Q: An arginine in one of the target's loops meets two acidic side chains on a binder helix. The target is a SAVED domain-containing protein from Actinomadura, possibly one domain of it.

Target sequence: MSRAALAVDLQGREETFTGPVRAACRAAGIGSLLHIRRAADGRLPENTATFTAAVDQICRAWLDARLPEPARTGHHALFLSGPTAIALALGARLANVQPDRWTIYNYDGASSTYEPFPRSRQL

Starting 67-residue minibinder: MVKIRKEGNGVSIEFKPKDPKKLLTKYRIQPGVSEEKFKKLKKKFKKLEEKEPDEEKIAEKLLDFLN

Here is the predicted structure of the unmutated complex.
């Protein structure tokens, strides 16, 4: 099954981010990926205007991603490496626009993997 | 700037904006693209570079071609 993911790396992690993301995508049957990273070197300036602009640009990029039809209508995955404020704002925007269609992946530092939340195995 | 690359049985399209107001680089991976379709994509890209000054529009048209 072809699904789509949005993967956002605002911390310059490159392969440290992309590798685990691609592994999680392979495991979940996700073939289409929109990967977003900073355009400029360094961290995003930490102010409201910049964070708002980043969230707006991420959302616009997602809406304009031109996903293939099976992936466009399916269940989506979100991977984020960035400031908590951006993660919360982005998650709220995506959930508001596309309710019940998103699974958030959490990075597990112990295993260096992204795991879906909620995890497939319950305690 | 727009770059395209064959990645296994798929294609990636990267867009790095020139506009300093644009904070983000976009990188789209699309599976299931044959060698023949990839050749057509490269040909379309060369033609678009000659005509279209807006690189973001180039990337959009390339993605539409893949769909």
């Amino acid at each position: 099954m072809s699904r789509a993911a949005l993967a956002v790396d605002l911390q310059g992690r490159e392969e440290t981010f992309t590798g685990p993301v691609r592994a999680a995508c392979r495991a979940a049957g996700i073939g289409s990926l929109l990967h977003i990273r900073r355009a400029a070197d360094g961290r995003l300036p930490e102010n409201t205007a910049t964070f708002t602009a980043a969230v707006d640009q991420i959302c616009r990029a997602w809406l304009d991603a031109r996903l293939p039809e099976p992936a466009r209508t399916g269940h989506h995955a979100l991977f984020l490496s960035g400031p908590t404020a951006i993660a919360l704002a982005l998650g709220a925007r995506l959930a508001n626009v596309q309710p019940d269609r998103w699974t958030i992946y959490n990075y597990d530092g112990a295993s260096s993997t992204y795991e879906p939340f909620p995890r497939s195995r319950q305690l | 700037m727009v770059k395209i690359r064959k990645e296994g049985n798929g294609v990636s399209i990267e867009f790095k904006p020139k506009d300093p107001k644009k904070l983000l680089t976009k990188y789209r991976i699309q599976p299931g693209v044959s060698e023949e379709k990839f050749k057509k994509l490269k040909k379309k890209f060369k033609k678009l570079e000659e005509k279209e000054p807006d690189e973001e529009k180039i990337a959009e048209k390339l993605l539409d071609f893949l769909n």

How do they fit together?

A: That arginine is R66. The binder's third strand also pairs with the target strand running through L33, H35 and R37, while binder leucines rest against a target helix. All structures and binding outcomes here come from computed interfaces, not measurements. Each candidate makes substitutions in the parent, the best binder so far, and is compared with it.

Q: What do R28G and L63I do? R28, on the third strand, touches target L67 and hydrogen-bonds to the backbone of A65 and R66. Binder helix residue L63 leans on R66.

A: The pair scores below the parent, with no reliable placement on the target. Glycine removes a side chain and may loosen the strand, but L63I could also contribute.

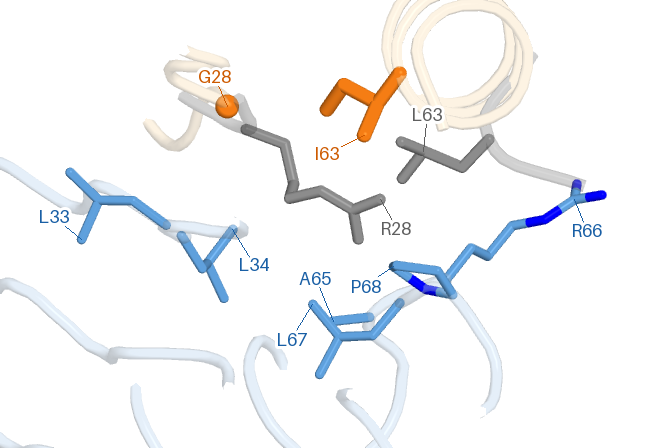
R28G and L63I near target A65, R66 and L67, with old side chains gray, new ones orange and target residues blue. Each close-up shows one of several predicted models, with close polar atoms joined by dashes; a bond that most other predictions lack is treated as absent in the text.

Q: And R28F alone, replacing that same arginine?

A: It is predicted to boost binding greatly and becomes the parent. The ring lies against target L34 and A65. Covering this nonpolar patch apparently outweighs losing the hydrogen bonds and some packing between binder D64 and target R66.

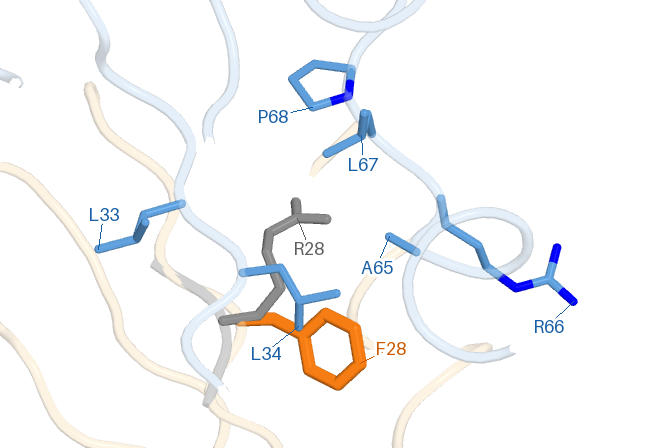
R28F beside target L34, A65 and L67.

Q: What about I29V? This strand isoleucine meets target L33 through both backbone and side chain.

A: The calculation strongly disfavors it. Valine keeps the backbone bond but loses the packing, suggesting that it is too short to cover L33.

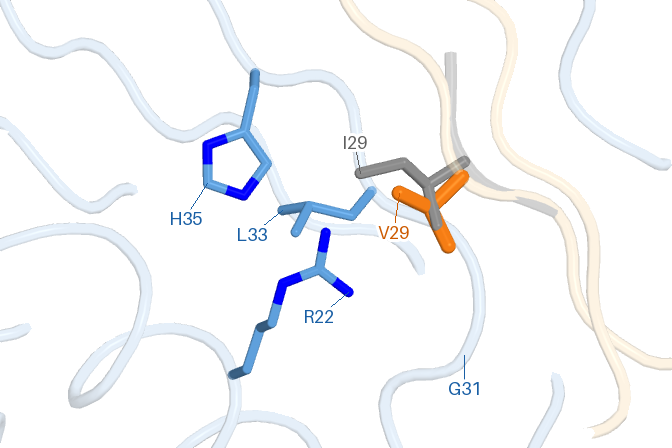
I29V near target L33 and H35.

Q: How do D64N and N67H fare? The binder's helical D64 forms a salt bridge with target R66, and its terminal N67 bonds to that arginine's backbone and touches P68.

A: They score far below the parent, and the pose is uncertain. Neutralizing the aspartate may weaken the hold on R66, though the histidine's share is unknown.

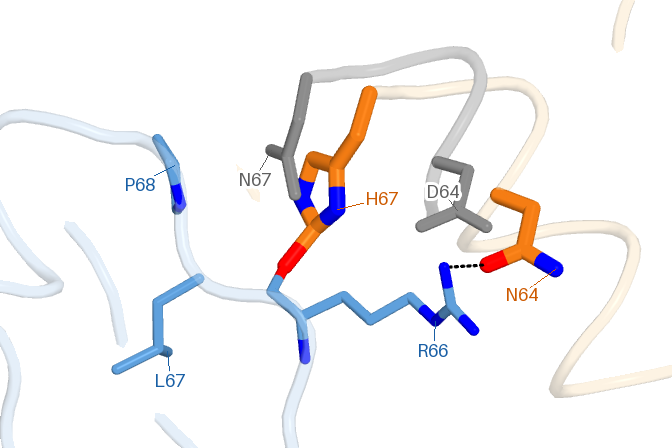
D64N and N67H by target R66, L67 and P68.

Q: Take K16E with L23A. K16, on the second strand, grazes target A39. Loop residue L23 nestles against target A53, A54 and Q57, with backbone bonds to A39 and Q57.

A: Predicted binding drops sharply, and no dependable pose emerges. Alanine probably leaves the helix surface uncovered, but the charge reversal could matter too.

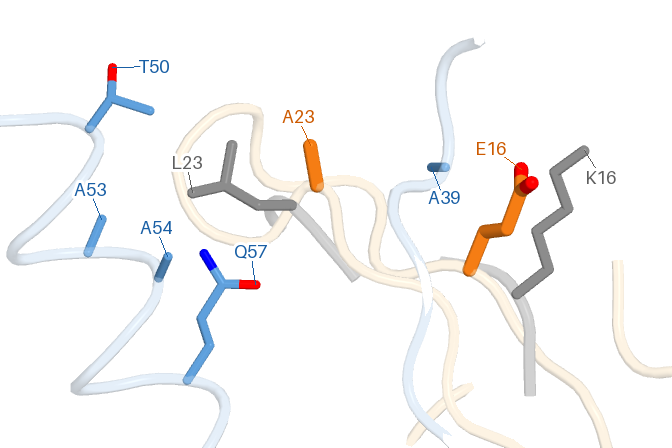
K16E and L23A near target A39, A53, A54 and Q57.

Q: What happens with T25M and N67Y? T25 pairs with the backbone of target R37, while N67 contacts target R66 and P68.

A: Together they are computed to be highly unfavorable, leaving the binder's position unresolved. Threonine suits strands and tyrosine adds considerable bulk, so either change might be responsible.

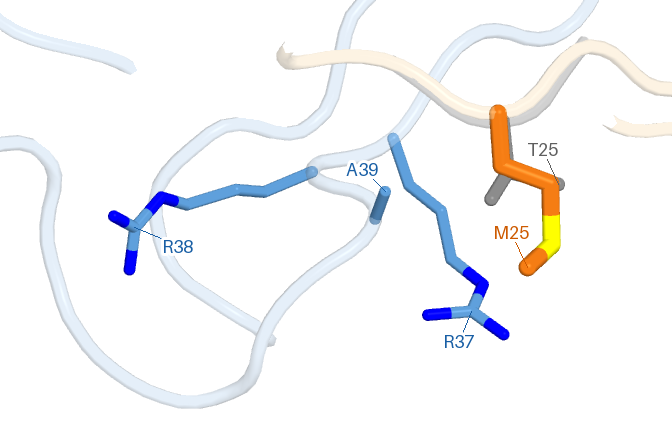
T25M near target R37, R38 and A39.

Q: And P31N, where the proline ending the third strand touches target G31 and S32?

A: It is predicted to be very damaging. With no trustworthy pose, contacts cannot explain why. Asparagine may give up proline's rigidity without offering anything in return.

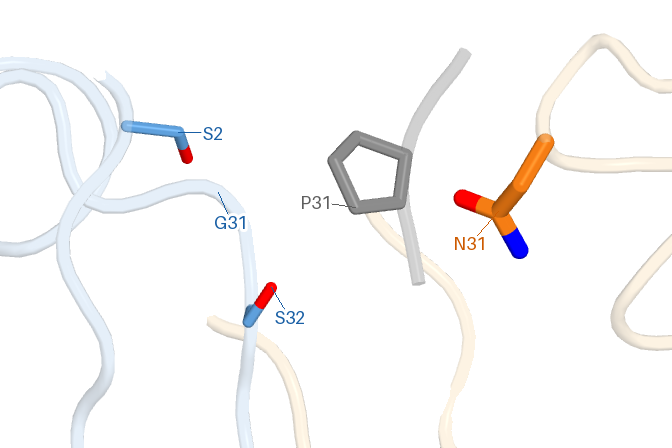
P31N laid onto the parent's pose, near target G31 and S32.

Q: What of D64T alone, replacing an aspartate that pairs with target R66?

A: This scores well below the parent. Threonine hardly reaches R66 and the salt bridge disappears, which points to a need for negative charge here.

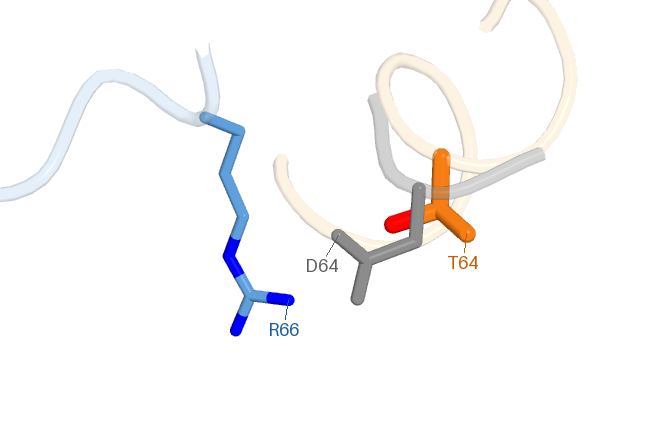
D64T beside target R66.

Q: Consider L23T and L24R. L23 covers the target helix, and L24 begins the third strand, tucked among target I36, Q57 and I58.

A: The pair is heavily disfavored, with no convincing docked arrangement. Polar groups probably suit this largely nonpolar surface poorly, especially a charge that would be buried.

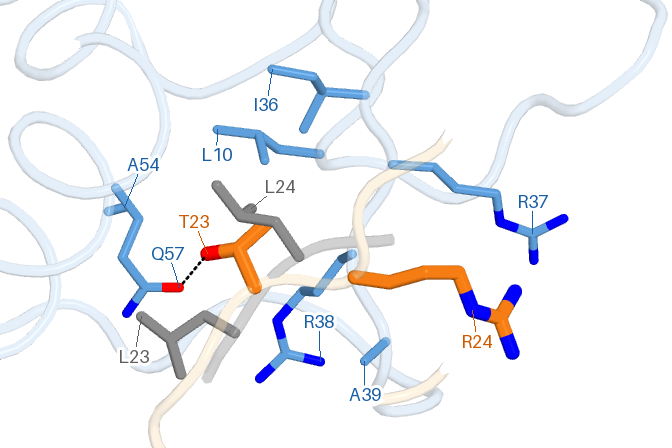
L23T and L24R near target I36, A54 and Q57.

Q: Does L24H by itself differ, replacing the leucine among target I36, Q57 and I58?

A: It is also predicted to diminish binding greatly. The pose shifts: histidine bonds to target R37, while binder L23 leaves A39, A53 and A54 for I36 and I58. One leucine seems to fill the other's place at the cost of its own contacts.

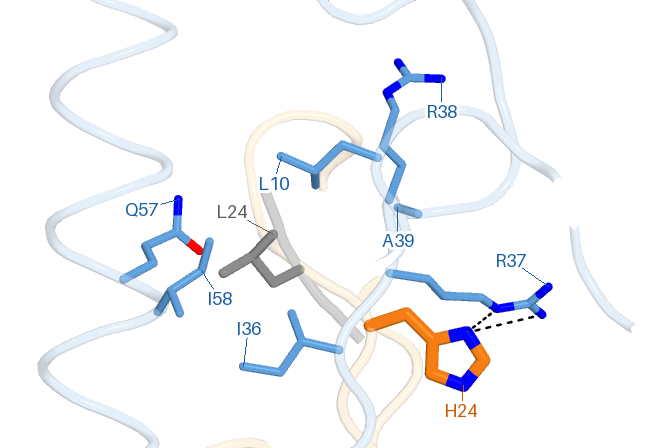
L24H near target I36, R37 and I58.

Q: What if I29V comes with E60D? I29 rests on target L33, and the helical E60 both packs against target R66 and pairs with its charge.

A: The candidate falls far below the parent and lacks a credible pose. I29V is already costly alone, so this says little about E60D.

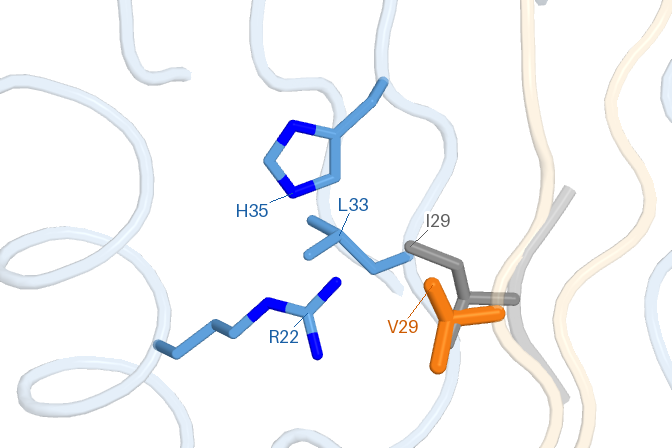
I29V near target R22, L33 and H35.

Q: How about F28A and P31Y? F28 covers target L34 and A65, and P31 touches target G31 and S32.

A: The computed result is much less favorable. Alanine only brushes target L33, while tyrosine touches G31 and gains a backbone bond to it. Losing the ring at 28 is a likely cause, although it is not isolated.

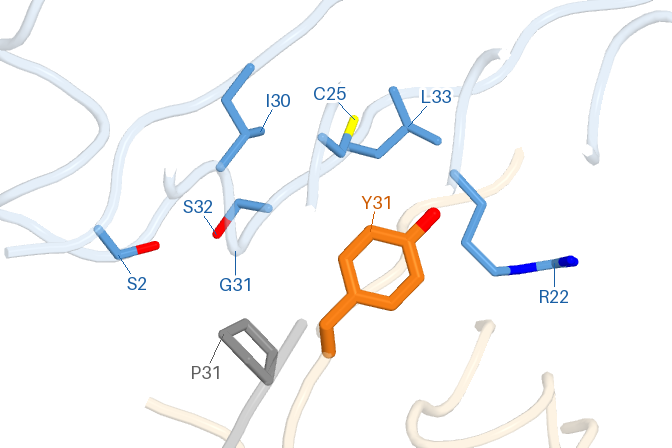
P31Y near target R22, G31 and S32.

Q: And K22R with E60D? Loop residue K22 skims target A39 and Q57, and E60 forms a salt bridge with target R66.

A: Though conservative, they are predicted to be severely damaging. Arginine remains peripheral, and aspartate keeps both the packing and the salt bridge, so the contacts do not explain the loss.

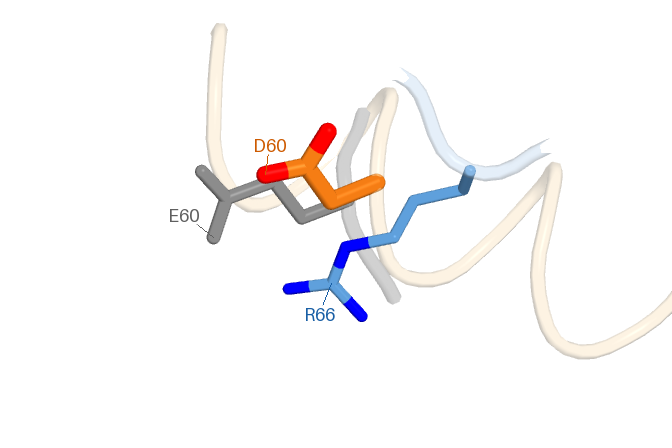
E60D beside target R66.

Q: What do I29Q and E60Q do to the residues facing target L33 and R66?

A: They score below the parent. Q29 keeps its contacts with L33, but Q60 trades the salt bridge for a bond to the backbone of target D64. Binder E7 also loses its bridge to target R22. Weaker charge pairing may be the cause.

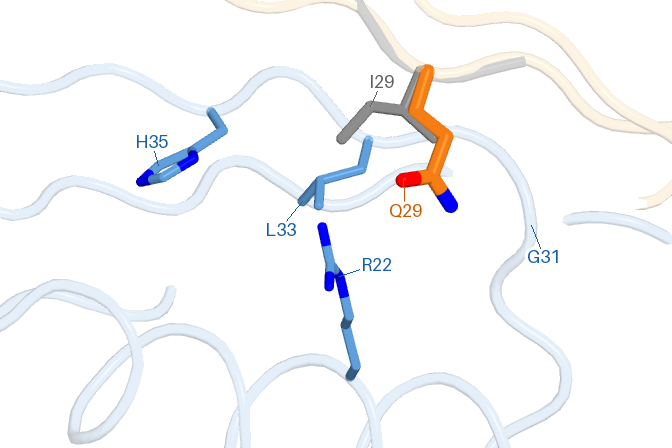
I29Q near target R22, L33 and H35.

Q: Suppose K21A accompanies K26V. The backbone of loop residue K21 bonds to target Q57, and strand residue K26 touches target A61.

A: The pair is predicted to be advantageous and is carried forward. A21 keeps the backbone bond, while V26 settles against target L34 and I36. Valine suits both a strand and those nonpolar neighbors, though shedding two positive charges near an arginine-rich site may also help.

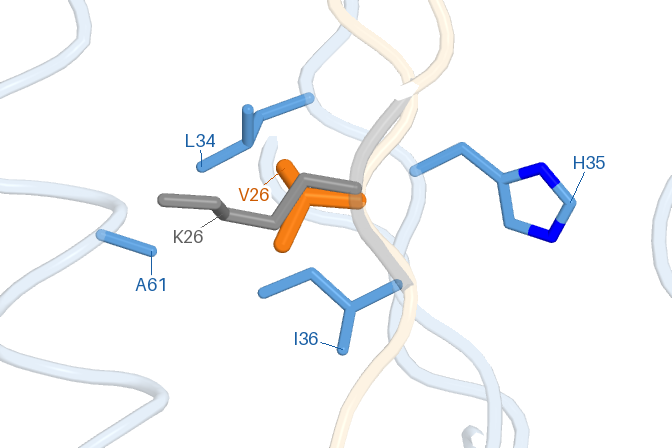
K26V near target L34, I36 and A61.

Q: What about L24I and Q30K? L24 sits among target I36, Q57 and I58. Strand residue Q30 bonds to the backbone of target R66 and touches P68.

A: The calculation places them far below the parent. Isoleucine keeps the same neighbors, but lysine loses the bond and only grazes target G31 and P68. That loss, the added charge or isoleucine's different branching could be responsible.

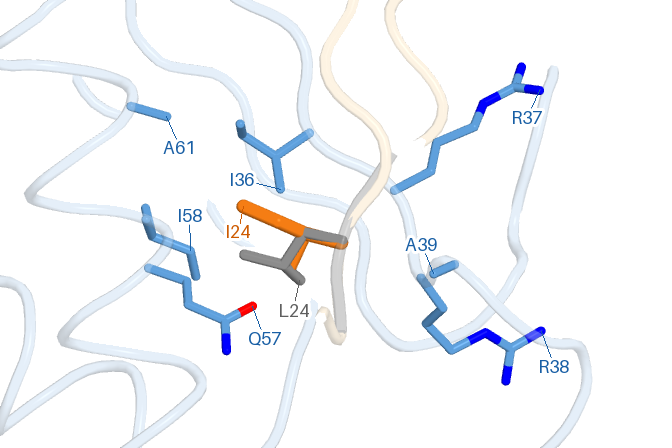
L24I near target I36, Q57 and I58.

Q: And Y27V with P31E? Y27 pairs with the backbone of target H35 and lies against H35 and R37. P31 touches target G31 and S32.

A: They score above the parent and replace it. V27 keeps only the backbone bond, and binder E14 gains a salt bridge to target R37. E31 pairs with target R22 and bonds to G31's backbone, which proline's nitrogen cannot do. Tyrosine also makes that bond, so the charge may be what sets glutamate apart, but neither substitution is isolated.

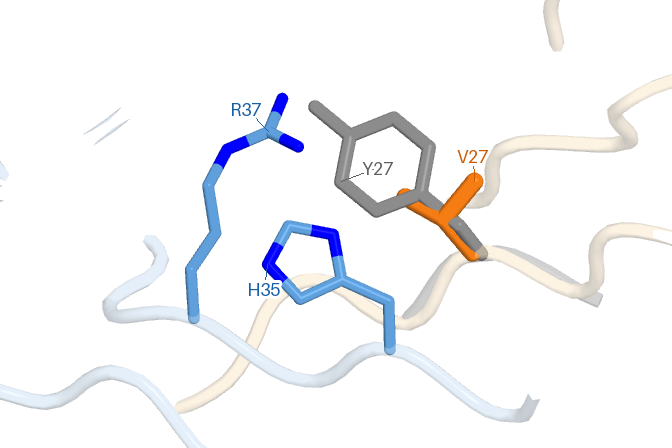
Y27V beside target H35 and R37.

Q: How do A21E and L23M compare? Both loop residues bond to target Q57 through their backbones, and L23 also bonds to A39 and covers A53, A54 and Q57.

A: They are predicted to be tolerated, scoring about level, so the parent stays. The backbone bonds persist, and methionine still covers A53 and A54. Another long nonpolar side chain apparently serves here.

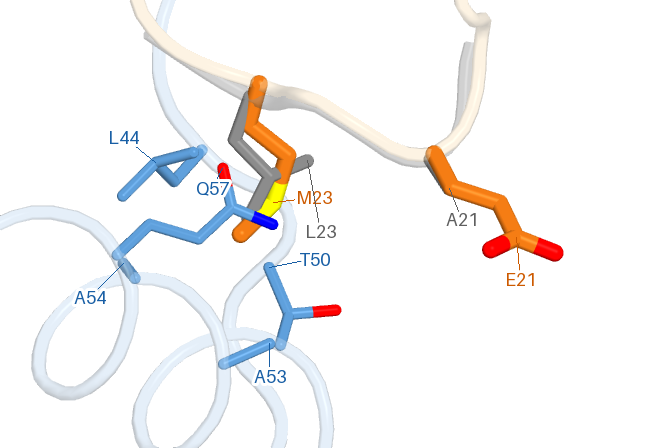
A21E and L23M near target A53, A54 and Q57.

Q: Which design is best overall?

A: The one carrying K21A, K26V, Y27V, R28F and P31E. It scores far above the start, and its interface is predicted with confidence.

Final sequence: MVKIRKEGNGVSIEFKPKDPAKLLTVVFIQEGVSEEKFKKLKKKFKKLEEKEPDEEKIAEKLLDFLN

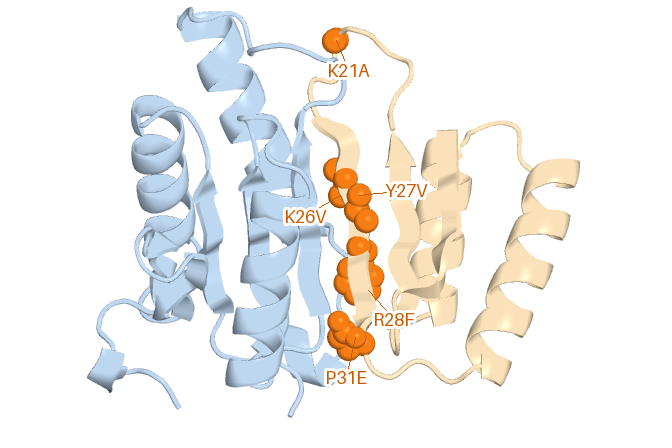
The final complex, with the target pale blue, the binder pale orange and side chains that differ from the start as orange spheres.

Q: What does this target want from a binder?

A: The predictions favor a strand whose backbone at 25, 27, 29 and 31 pairs with target R37, H35, L33 and G31. Nonpolar side chains accompany it: leucine or methionine at 23 against the target helix, leucine at 24 by I36 and I58, valine at 26 and phenylalanine at 28 over L34, and isoleucine at 29 on L33.

They also favor acids facing the target's arginines: binder E60 and D64 at R66, E7 and E31 at R22, and E14 at R37. They disfavor shrinking the nonpolar anchors, putting polar residues at 24 and neutralizing the acids at R66. The clearest single-substitution evidence concerns binder positions 24, 28, 29 and 64, along with the cost of asparagine at 31; the rest leans on paired changes and modelled contacts.